The target is an ATPase from Acidianus, or possibly one domain of it.

Target sequence: MTKVIKRDDSEEDLIYEKIVVSVLKTGASVEIARKIAFIVIGKIYSDGKDKISARELTSLILQQLKKENEEWYRRWIAFDKIAKKRETEKEIQ

Starting nanobody, numbered sequentially along the chain: QVQLQESGGGLVQAGGSLRLSCAASGRTSGILIIGWFRQAPGTEREFVAAIEWSGGSTYYADSVKGRFTISIDKAKNTVYLQMNSLKPEDTAVYYCAALVSVGSRLNDDYWGQGTQVTVSS

In silico complex, binder last:
């Protein structure tokens, strides 16, 4: 079972539905959110990783989201900056 | 526990067609999404197509839209990938993968062993 290592070093399970919800918050459709979640989880498991950082997970999600719609990508970046005081675009470079 | 077995790979000339099958067995009732990834030598495994087990919604990589069709026969627990208008760049090992969930958590992605598709020019 792959774990997500959060910024405070706590761990939680890699959860498909959590990825789906995160994408939905940008305004993307359920269909797009499910597609992205499947792709991202598949890539993580194909690499054989037991753990992935929240930063790396976010990077994988945002790579796919940007391909689908740049406005949804920008909404995620904006939410993190405004609501979380987080420079997500710099962190995933 | 879910087991996936791919079949249907082979050698085909450019412009030709192949149909891949992925037979799922074991505890298949928990499958959420099942689909295909592929990997050419020296590359990362990339997404090809997927289908939702219960709702039937389909998803495709841009590189295969209009040429490949994914479908499911739930009575046989089998997913098919019909590949038409094949190109040399479609040459890869094709892997079947399933996302299986128990409650609100995913246990693991399940992978088959892969089936080789070779498209000659």
């Amino acid at each position: 079972m792959t774990k997500v290592i959060k910024r405070d070093d706590s761990e939680e399970d890699l959860i498909y539905e959590k990825i789906v919800v995160s994408v939905l918050k940008t305004g993307a459709s359920v269909e797009i959110a499910r597609k992205i979640a499947f792709i991202v989880i598949g890539k993580i498991y194909s690499d054989g990783k037991d753990k992935i950082s929240a930063r790396e997970l976010t990077s994988l999600i945002l790579q796919q989201l940007k391909k689908e719609n740049e406005e949804w990508y920008r909404r995620w970046i904006a939410f993190d900056k405004i609501a979380k005081k987080r420079e997500t675009e710099k962190e995933i470079q | 526990q879910v087991q996936l077995q791919e079949s249907g790979g082979g050698l085909v000339q450019a412009g030709g067609s192949l149909r891949l099958s992925c037979a799922a067995s074991g505890r298949t009732s928990g499958i959420l999404i099942i689909g295909w990834f592929r990997q050419a030598p020296g590359t990362e495994r990339e997404f090809v197509a997927a289908i939702e087990w219960s709702g039937g919604s389909t998803y495709y990589a841009d590189s295969v839209k209009g040429r490949f069709t994914i479908s499911i026969d739930k009575a046989k627990n089998t997913v098919y990938l019909q590949m038409n208008s094949l190109k040399p760049e479609d040459t890869a090992v094709y892997y079947c993968a399933a996302l299986v969930s128990v409650g609100s958590r995913l246990n693991d992605d399940y992978w088959g062993q892969g089936t080789q598709v070779t498209v000659s020019s």

None of these binders was made or tested; their structures and binding effects are all predictions.

The first mutant is L99F, in the binder's CDR3, where leucine rests against target Y16 and F38. Its predicted affinity, set against the starting design, comes out far behind. No reliable binding pose emerges, possibly because the space beside those two rings cannot take a third.

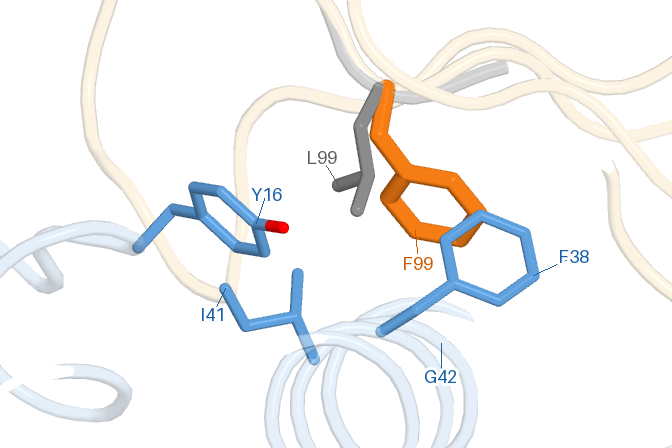
L99F overlaid on the earlier pose near Y16 and F38, with the old side chain gray, the new one orange and target residues blue. These views use one predicted model apiece and draw its polar contacts as dashes; some don't hold up in repeat predictions, and the text doesn't count them.

R105Y replaces a CDR3 arginine that only brushes target D13. The model expects binding to fall sharply and cannot place the mutant with confidence. So faint a contact hardly explains the loss, though attraction between the opposite charges may matter.

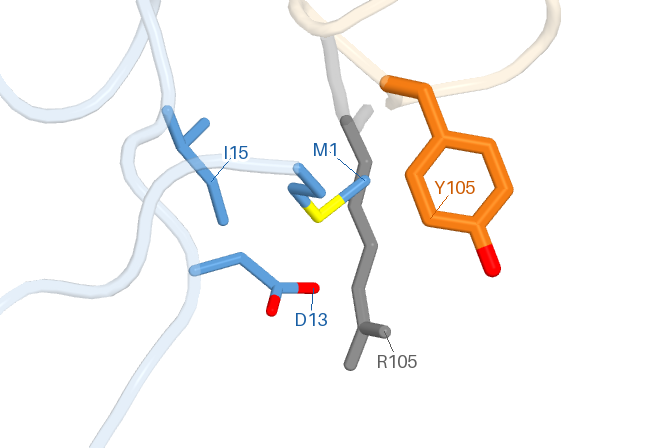
R105Y beside target M1, D13 and I15.

Y59R+R105L changes the same arginine along with a CDR2 tyrosine lying against target E31 and K35. Our model estimates that the pair greatly diminishes binding. The pose is uncertain, and either mutation could be responsible.

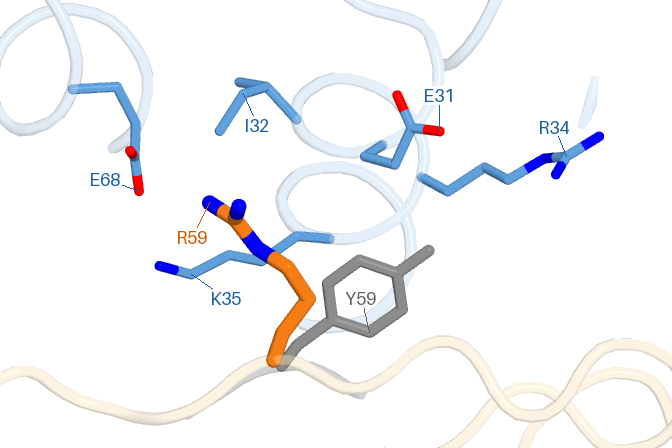
Y59R overlaid on the earlier pose, near target E31, R34 and K35.

Next is V102P, at a CDR3 position with no consistent target contact. Predicted binding improves, and this mutant becomes the running best. Proline makes no lasting contact either, but its ring restricts the backbone and may favor a useful loop shape.

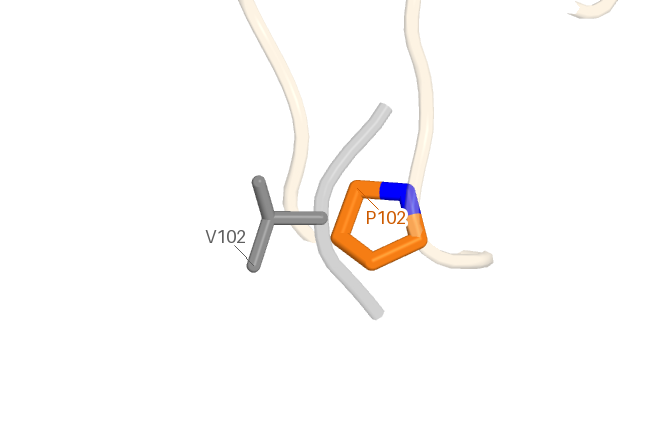
V102P, with no target residue close enough to be drawn.

E52L replaces the CDR2 glutamate that forms a salt bridge with target R34. Its computed affinity comes out far behind the running best, with no dependable pose. Leucine offers the arginine neither charge nor hydrogen bonds, which probably explains the loss.

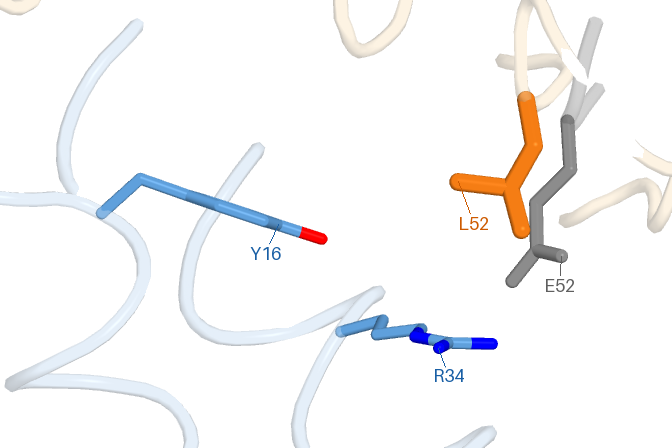
E52L beside target Y16 and R34.

S104G removes a CDR3 side chain that grazes target I15 and E17. The model expects binding to hold, and the mutation is not kept. Glycine sits lightly against target Y16 and E17, while binder I33 gains contact with target R34. The serine seems to contribute little.

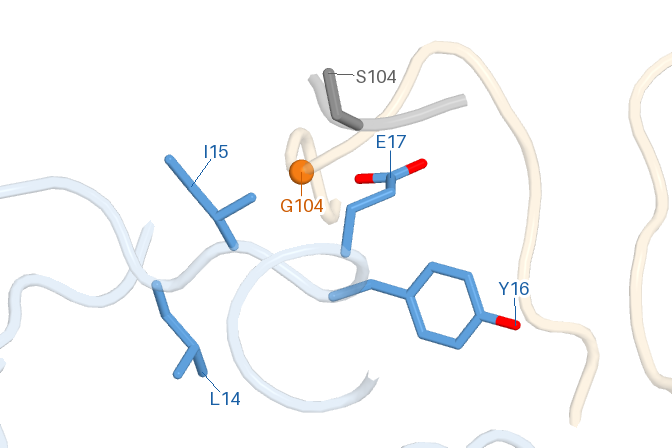
S104G near target I15, Y16 and E17, with the old binder overlaid on the new pose.

I34L+N107G alters two marginal contacts, binder I34 with target F38 and binder N107 with target Y45. Our model estimates essentially unchanged binding, so the running best stands. Both contacts stay faint, and a new one between binder W111 and target Y45 brings no evident net benefit.

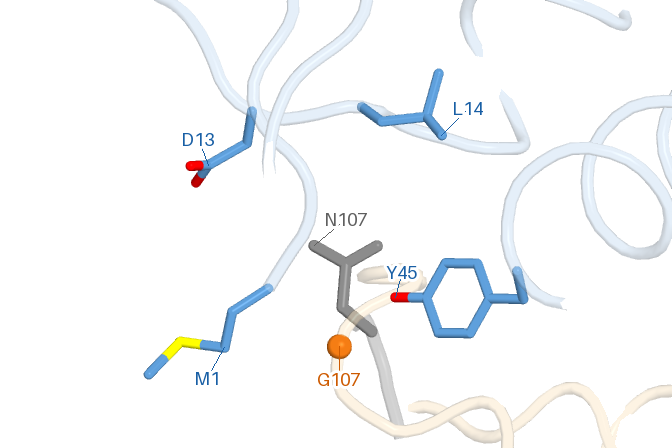
N107G beside target L14 and Y45.

Now consider D108L, at a CDR3 aspartate with no regular partner on the target. Predicted binding holds, and the aspartate stays. Leucine reaches target F38, I41, G42 and Y45, but binder Y60 loses its backbone hydrogen bond to target K35, so gain and loss may cancel.

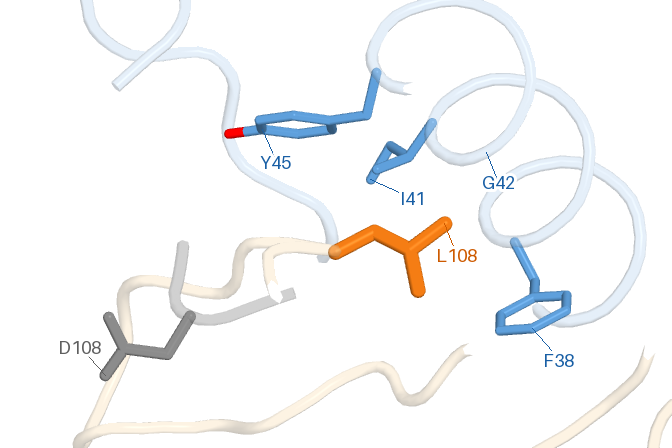
D108L near target F38, I41, G42 and Y45, with the old binder overlaid on the new pose.

S104W puts a large ring where serine skims target I15 and E17. Its predicted affinity comes out even with the running best, and it is set aside. Tryptophan lies against target Y16 and E17 and hydrogen bonds to the latter. With glycine also neutral, this position appears tolerant, and extra contacts need not help.

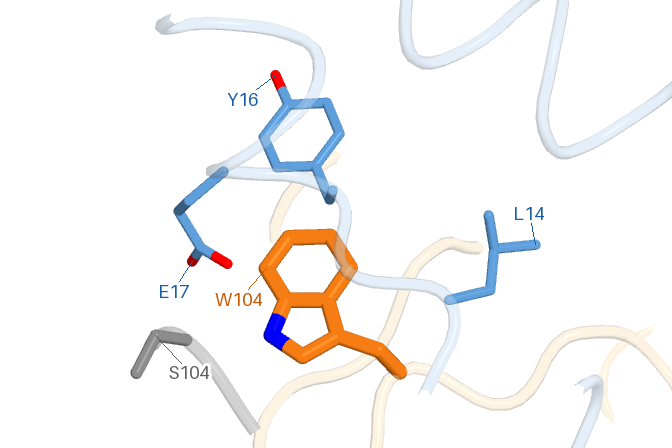
S104W near target Y16 and E17, with the old binder overlaid on the new pose.

W53R+D109L changes a CDR2 residue and a CDR3 residue, neither consistently touching the target in the running best. The model expects binding to rise substantially, and both mutations are carried forward. R53 remains without a stable partner, while L109 settles against target I41 and Y45. Leucine plausibly covers this nonpolar surface better than aspartate, which is costly to strip of water, but neither mutation is tried alone.

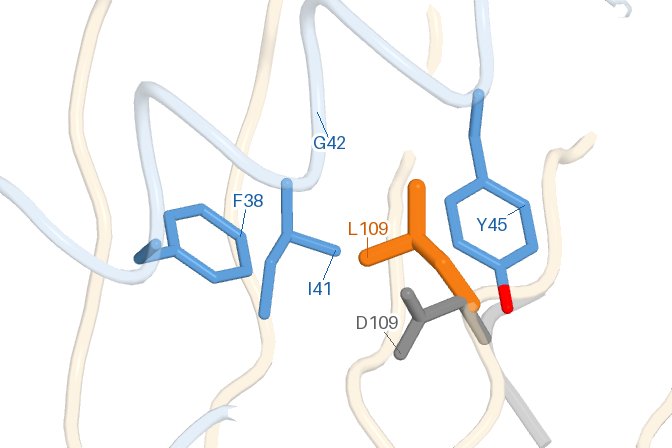
D109L beside target I41 and Y45.

L106K introduces a charge where a CDR3 leucine meets target M1 and D13. Our model estimates no real change in binding, and leucine is retained. Lysine keeps the same neighbors without forming a salt bridge to D13, and binder N107 gains contact with target Y16. The lysine's hydrocarbon stem may simply stand in for leucine.

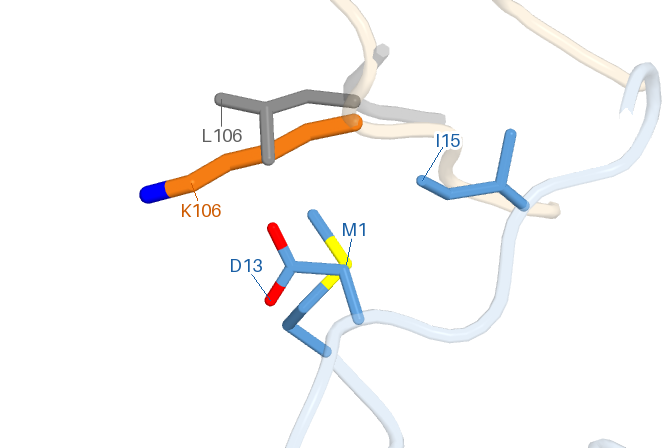
L106K beside target M1 and D13.

In I33G+R105S, the CDR1 isoleucine being replaced presses against target Y16 and F38, and the arginine just reaches target I15. Predicted binding worsens greatly. G33 keeps only a trace of contact with F38, and S105 has no persistent partner. A gap beside the aromatic rings is a likely cost, though losing R105 may also count.

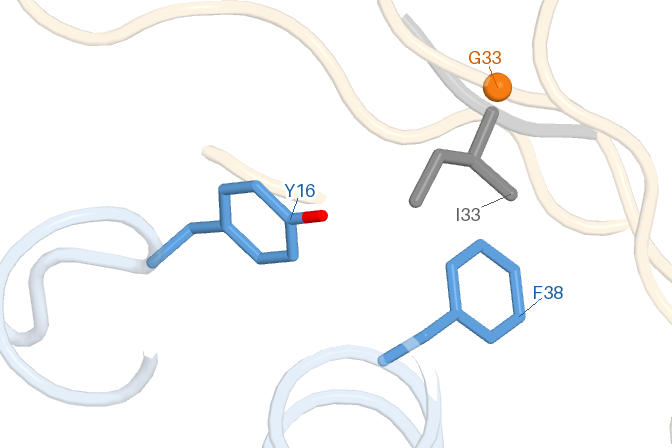
I33G beside target Y16 and F38.

L32Y+G35S enlarges two CDR1 residues: L32 leans on target Y16, and G35 lies just within reach of target F38. The pair's modelled affinity comes out far behind the running best. No trustworthy pose is found, so crowding at either site is only a guess.

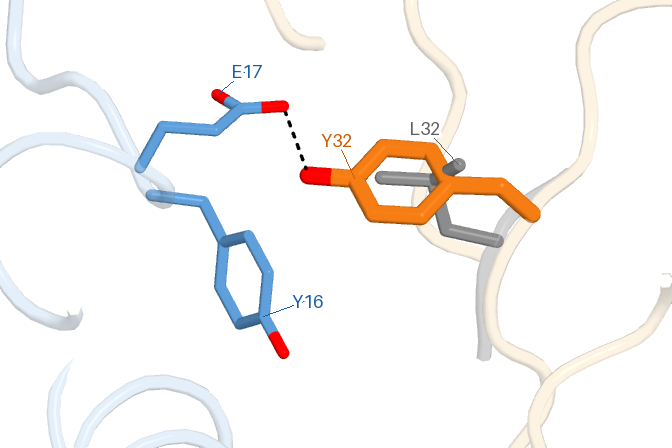
L32Y beside target Y16 and E17.

R105K+L109V alters the arginine that grazes target I15 and the leucine covering target I41 and Y45. The model expects binding to fall. K105 makes no regular contact, V109 retains only Y45, and binder L99 also loses I41. Valine may be too short here, although the lysine's effect cannot be separated.

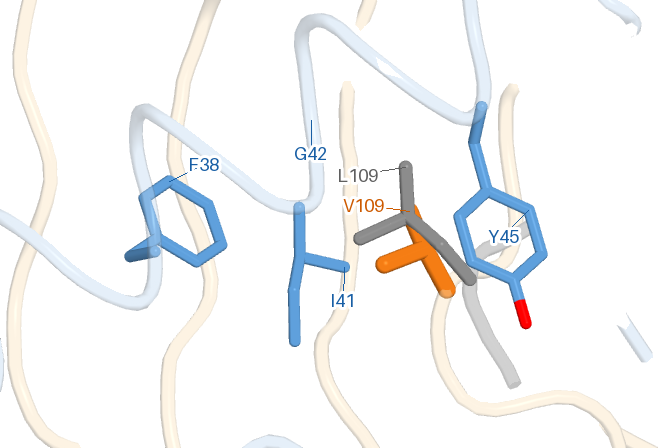
L109V beside target I41 and Y45.

D108L returns, now in a design carrying R53 and L109, where the aspartate hydrogen bonds to target Y45. Our model estimates that it boosts binding, making this the running best. L108 nestles against target L14, I41 and Y45, with a backbone hydrogen bond to Y45. Binder N107 also gains Y45, while binder L106 releases target M1. The same mutation was neutral earlier, so context matters: perhaps L109 positions the loop so that both leucines can share the nonpolar patch.

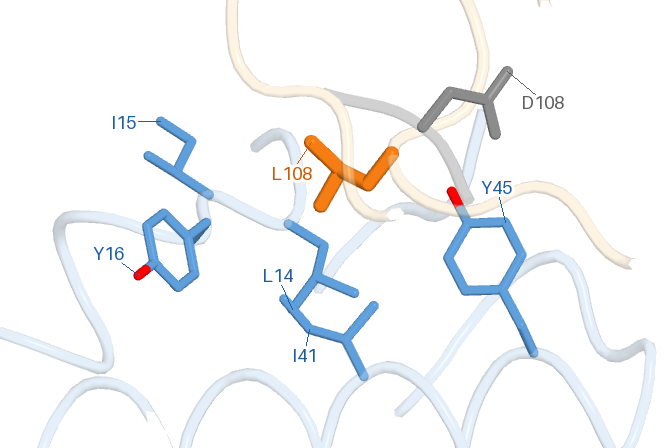
D108L beside target L14, I41 and Y45.

We turn to L109P, where leucine now contacts target F38, I41 and Y45. Predicted binding worsens sharply. Proline keeps I41 and Y45 but loses F38. Binder L99 parts from target I41, binder N107 from target Y45, and binder L108 trades target L14 for M1. These scattered changes suggest that proline distorts the loop.

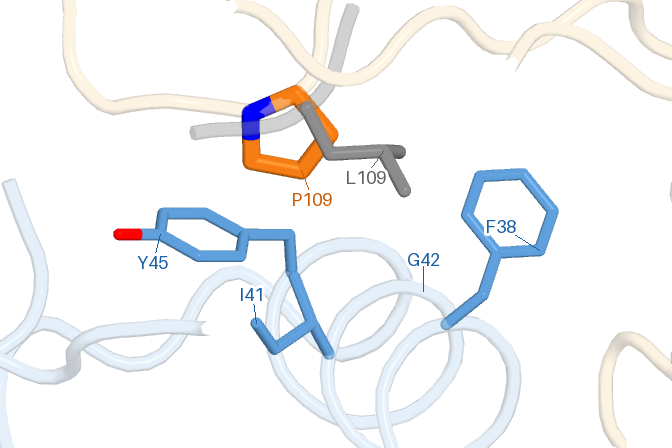
L109P beside target F38, I41 and Y45.

L99G+L108V shortens two leucines, the first touching target Y16, F38 and I41, the second target L14, I41 and Y45. Computed affinity comes out far behind the running best. G99 scarcely reaches F38, and V108 loses L14 while keeping its other contacts. Added packing of binder E52 with target R34 and binder P102 with target I15 apparently cannot replace the missing hydrophobic bulk.

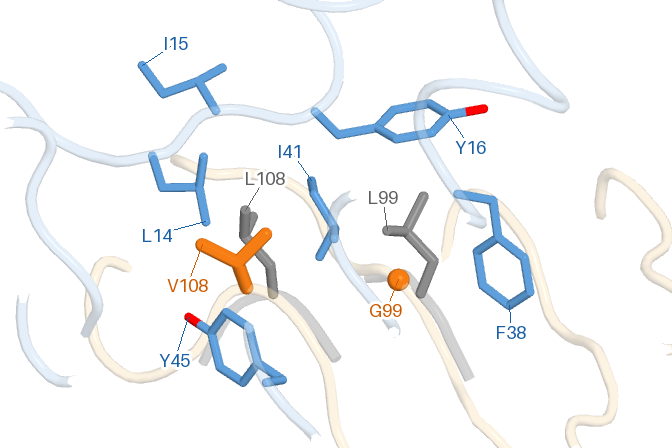
L99G+L108V among target L14, Y16, F38, I41 and Y45.

I33W+L108F places aromatic rings where isoleucine meets target Y16 and F38 and leucine meets target L14, I41 and Y45. The model expects binding to fall steeply. W33 keeps its neighbors, adds target R34 and hydrogen bonds to Y16, but F108 abandons its patch for target M1. Binder N107 shifts from target Y45 to Y16, and binder Y60 loses its hydrogen bond to target K35. The larger rings may together push the binder out of register.

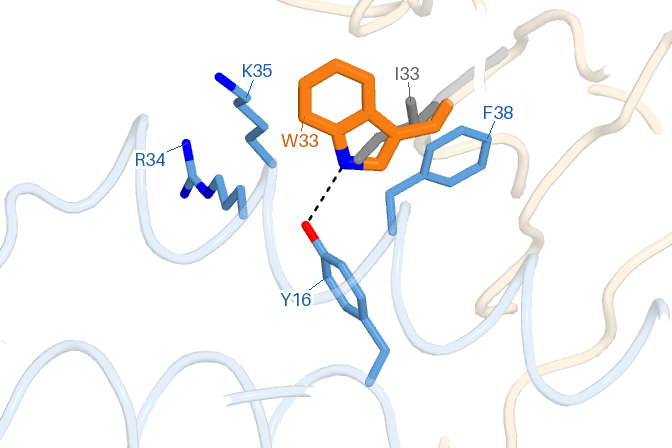
I33W beside target Y16, R34 and F38.

L99T puts a small polar residue in place of the leucine spanning target Y16, F38 and I41. Our model estimates that it diminishes binding. Threonine keeps only F38, although binder I33 gains target R34 and binder L108 gains target I15. Since phenylalanine also fares poorly, the site seems to suit leucine's size and shape as well as its hydrophobicity.

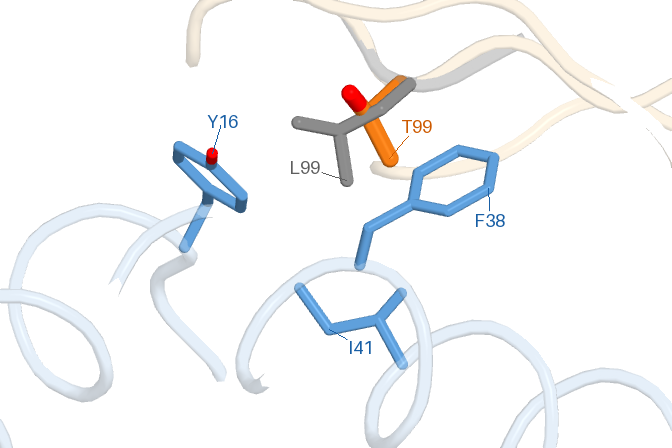
L99T beside target Y16, F38 and I41.

The best design overall is W53R+V102P+D108L+D109L, which has a confidently modelled interface and is predicted to bind far better than the start.

Final sequence: QVQLQESGGGLVQAGGSLRLSCAASGRTSGILIIGWFRQAPGTEREFVAAIERSGGSTYYADSVKGRFTISIDKAKNTVYLQMNSLKPEDTAVYYCAALVSPGSRLNLLYWGQGTQVTVSS

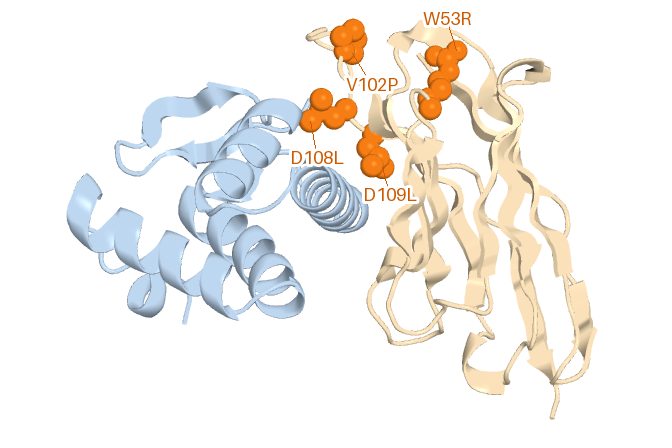
The final complex, with the target pale blue, the binder pale orange and side chains that differ from the start as orange spheres.

The predictions favor a binder that covers the target's helical surface at Y16, F38, I41 and Y45 with medium-sized aliphatic side chains. Binder I33 and L99 serve Y16 and F38, while leucines at 108 and 109 cover I41 and Y45, with L108 helping only once W53R+D109L is present. The framework aromatics F37, F47 and W111, never varied here, extend the modelled contact along target F38 to S46.

Around that core, the predictions favor glutamate at binder position 52, opposite target R34, along with proline at 102 and arginine at 105, although contacts explain little about those two. Binder Y59 and Y60 meet target K35, and positions 104 and 106 tolerate the changes tried without gain. The changes to avoid, on these predictions, are removing the salt bridge, replacing R105, putting proline at 109, and shrinking the core aliphatic residues or swapping them for aromatic rings. That last caution is firmest at position 99, where single mutations isolate the effect.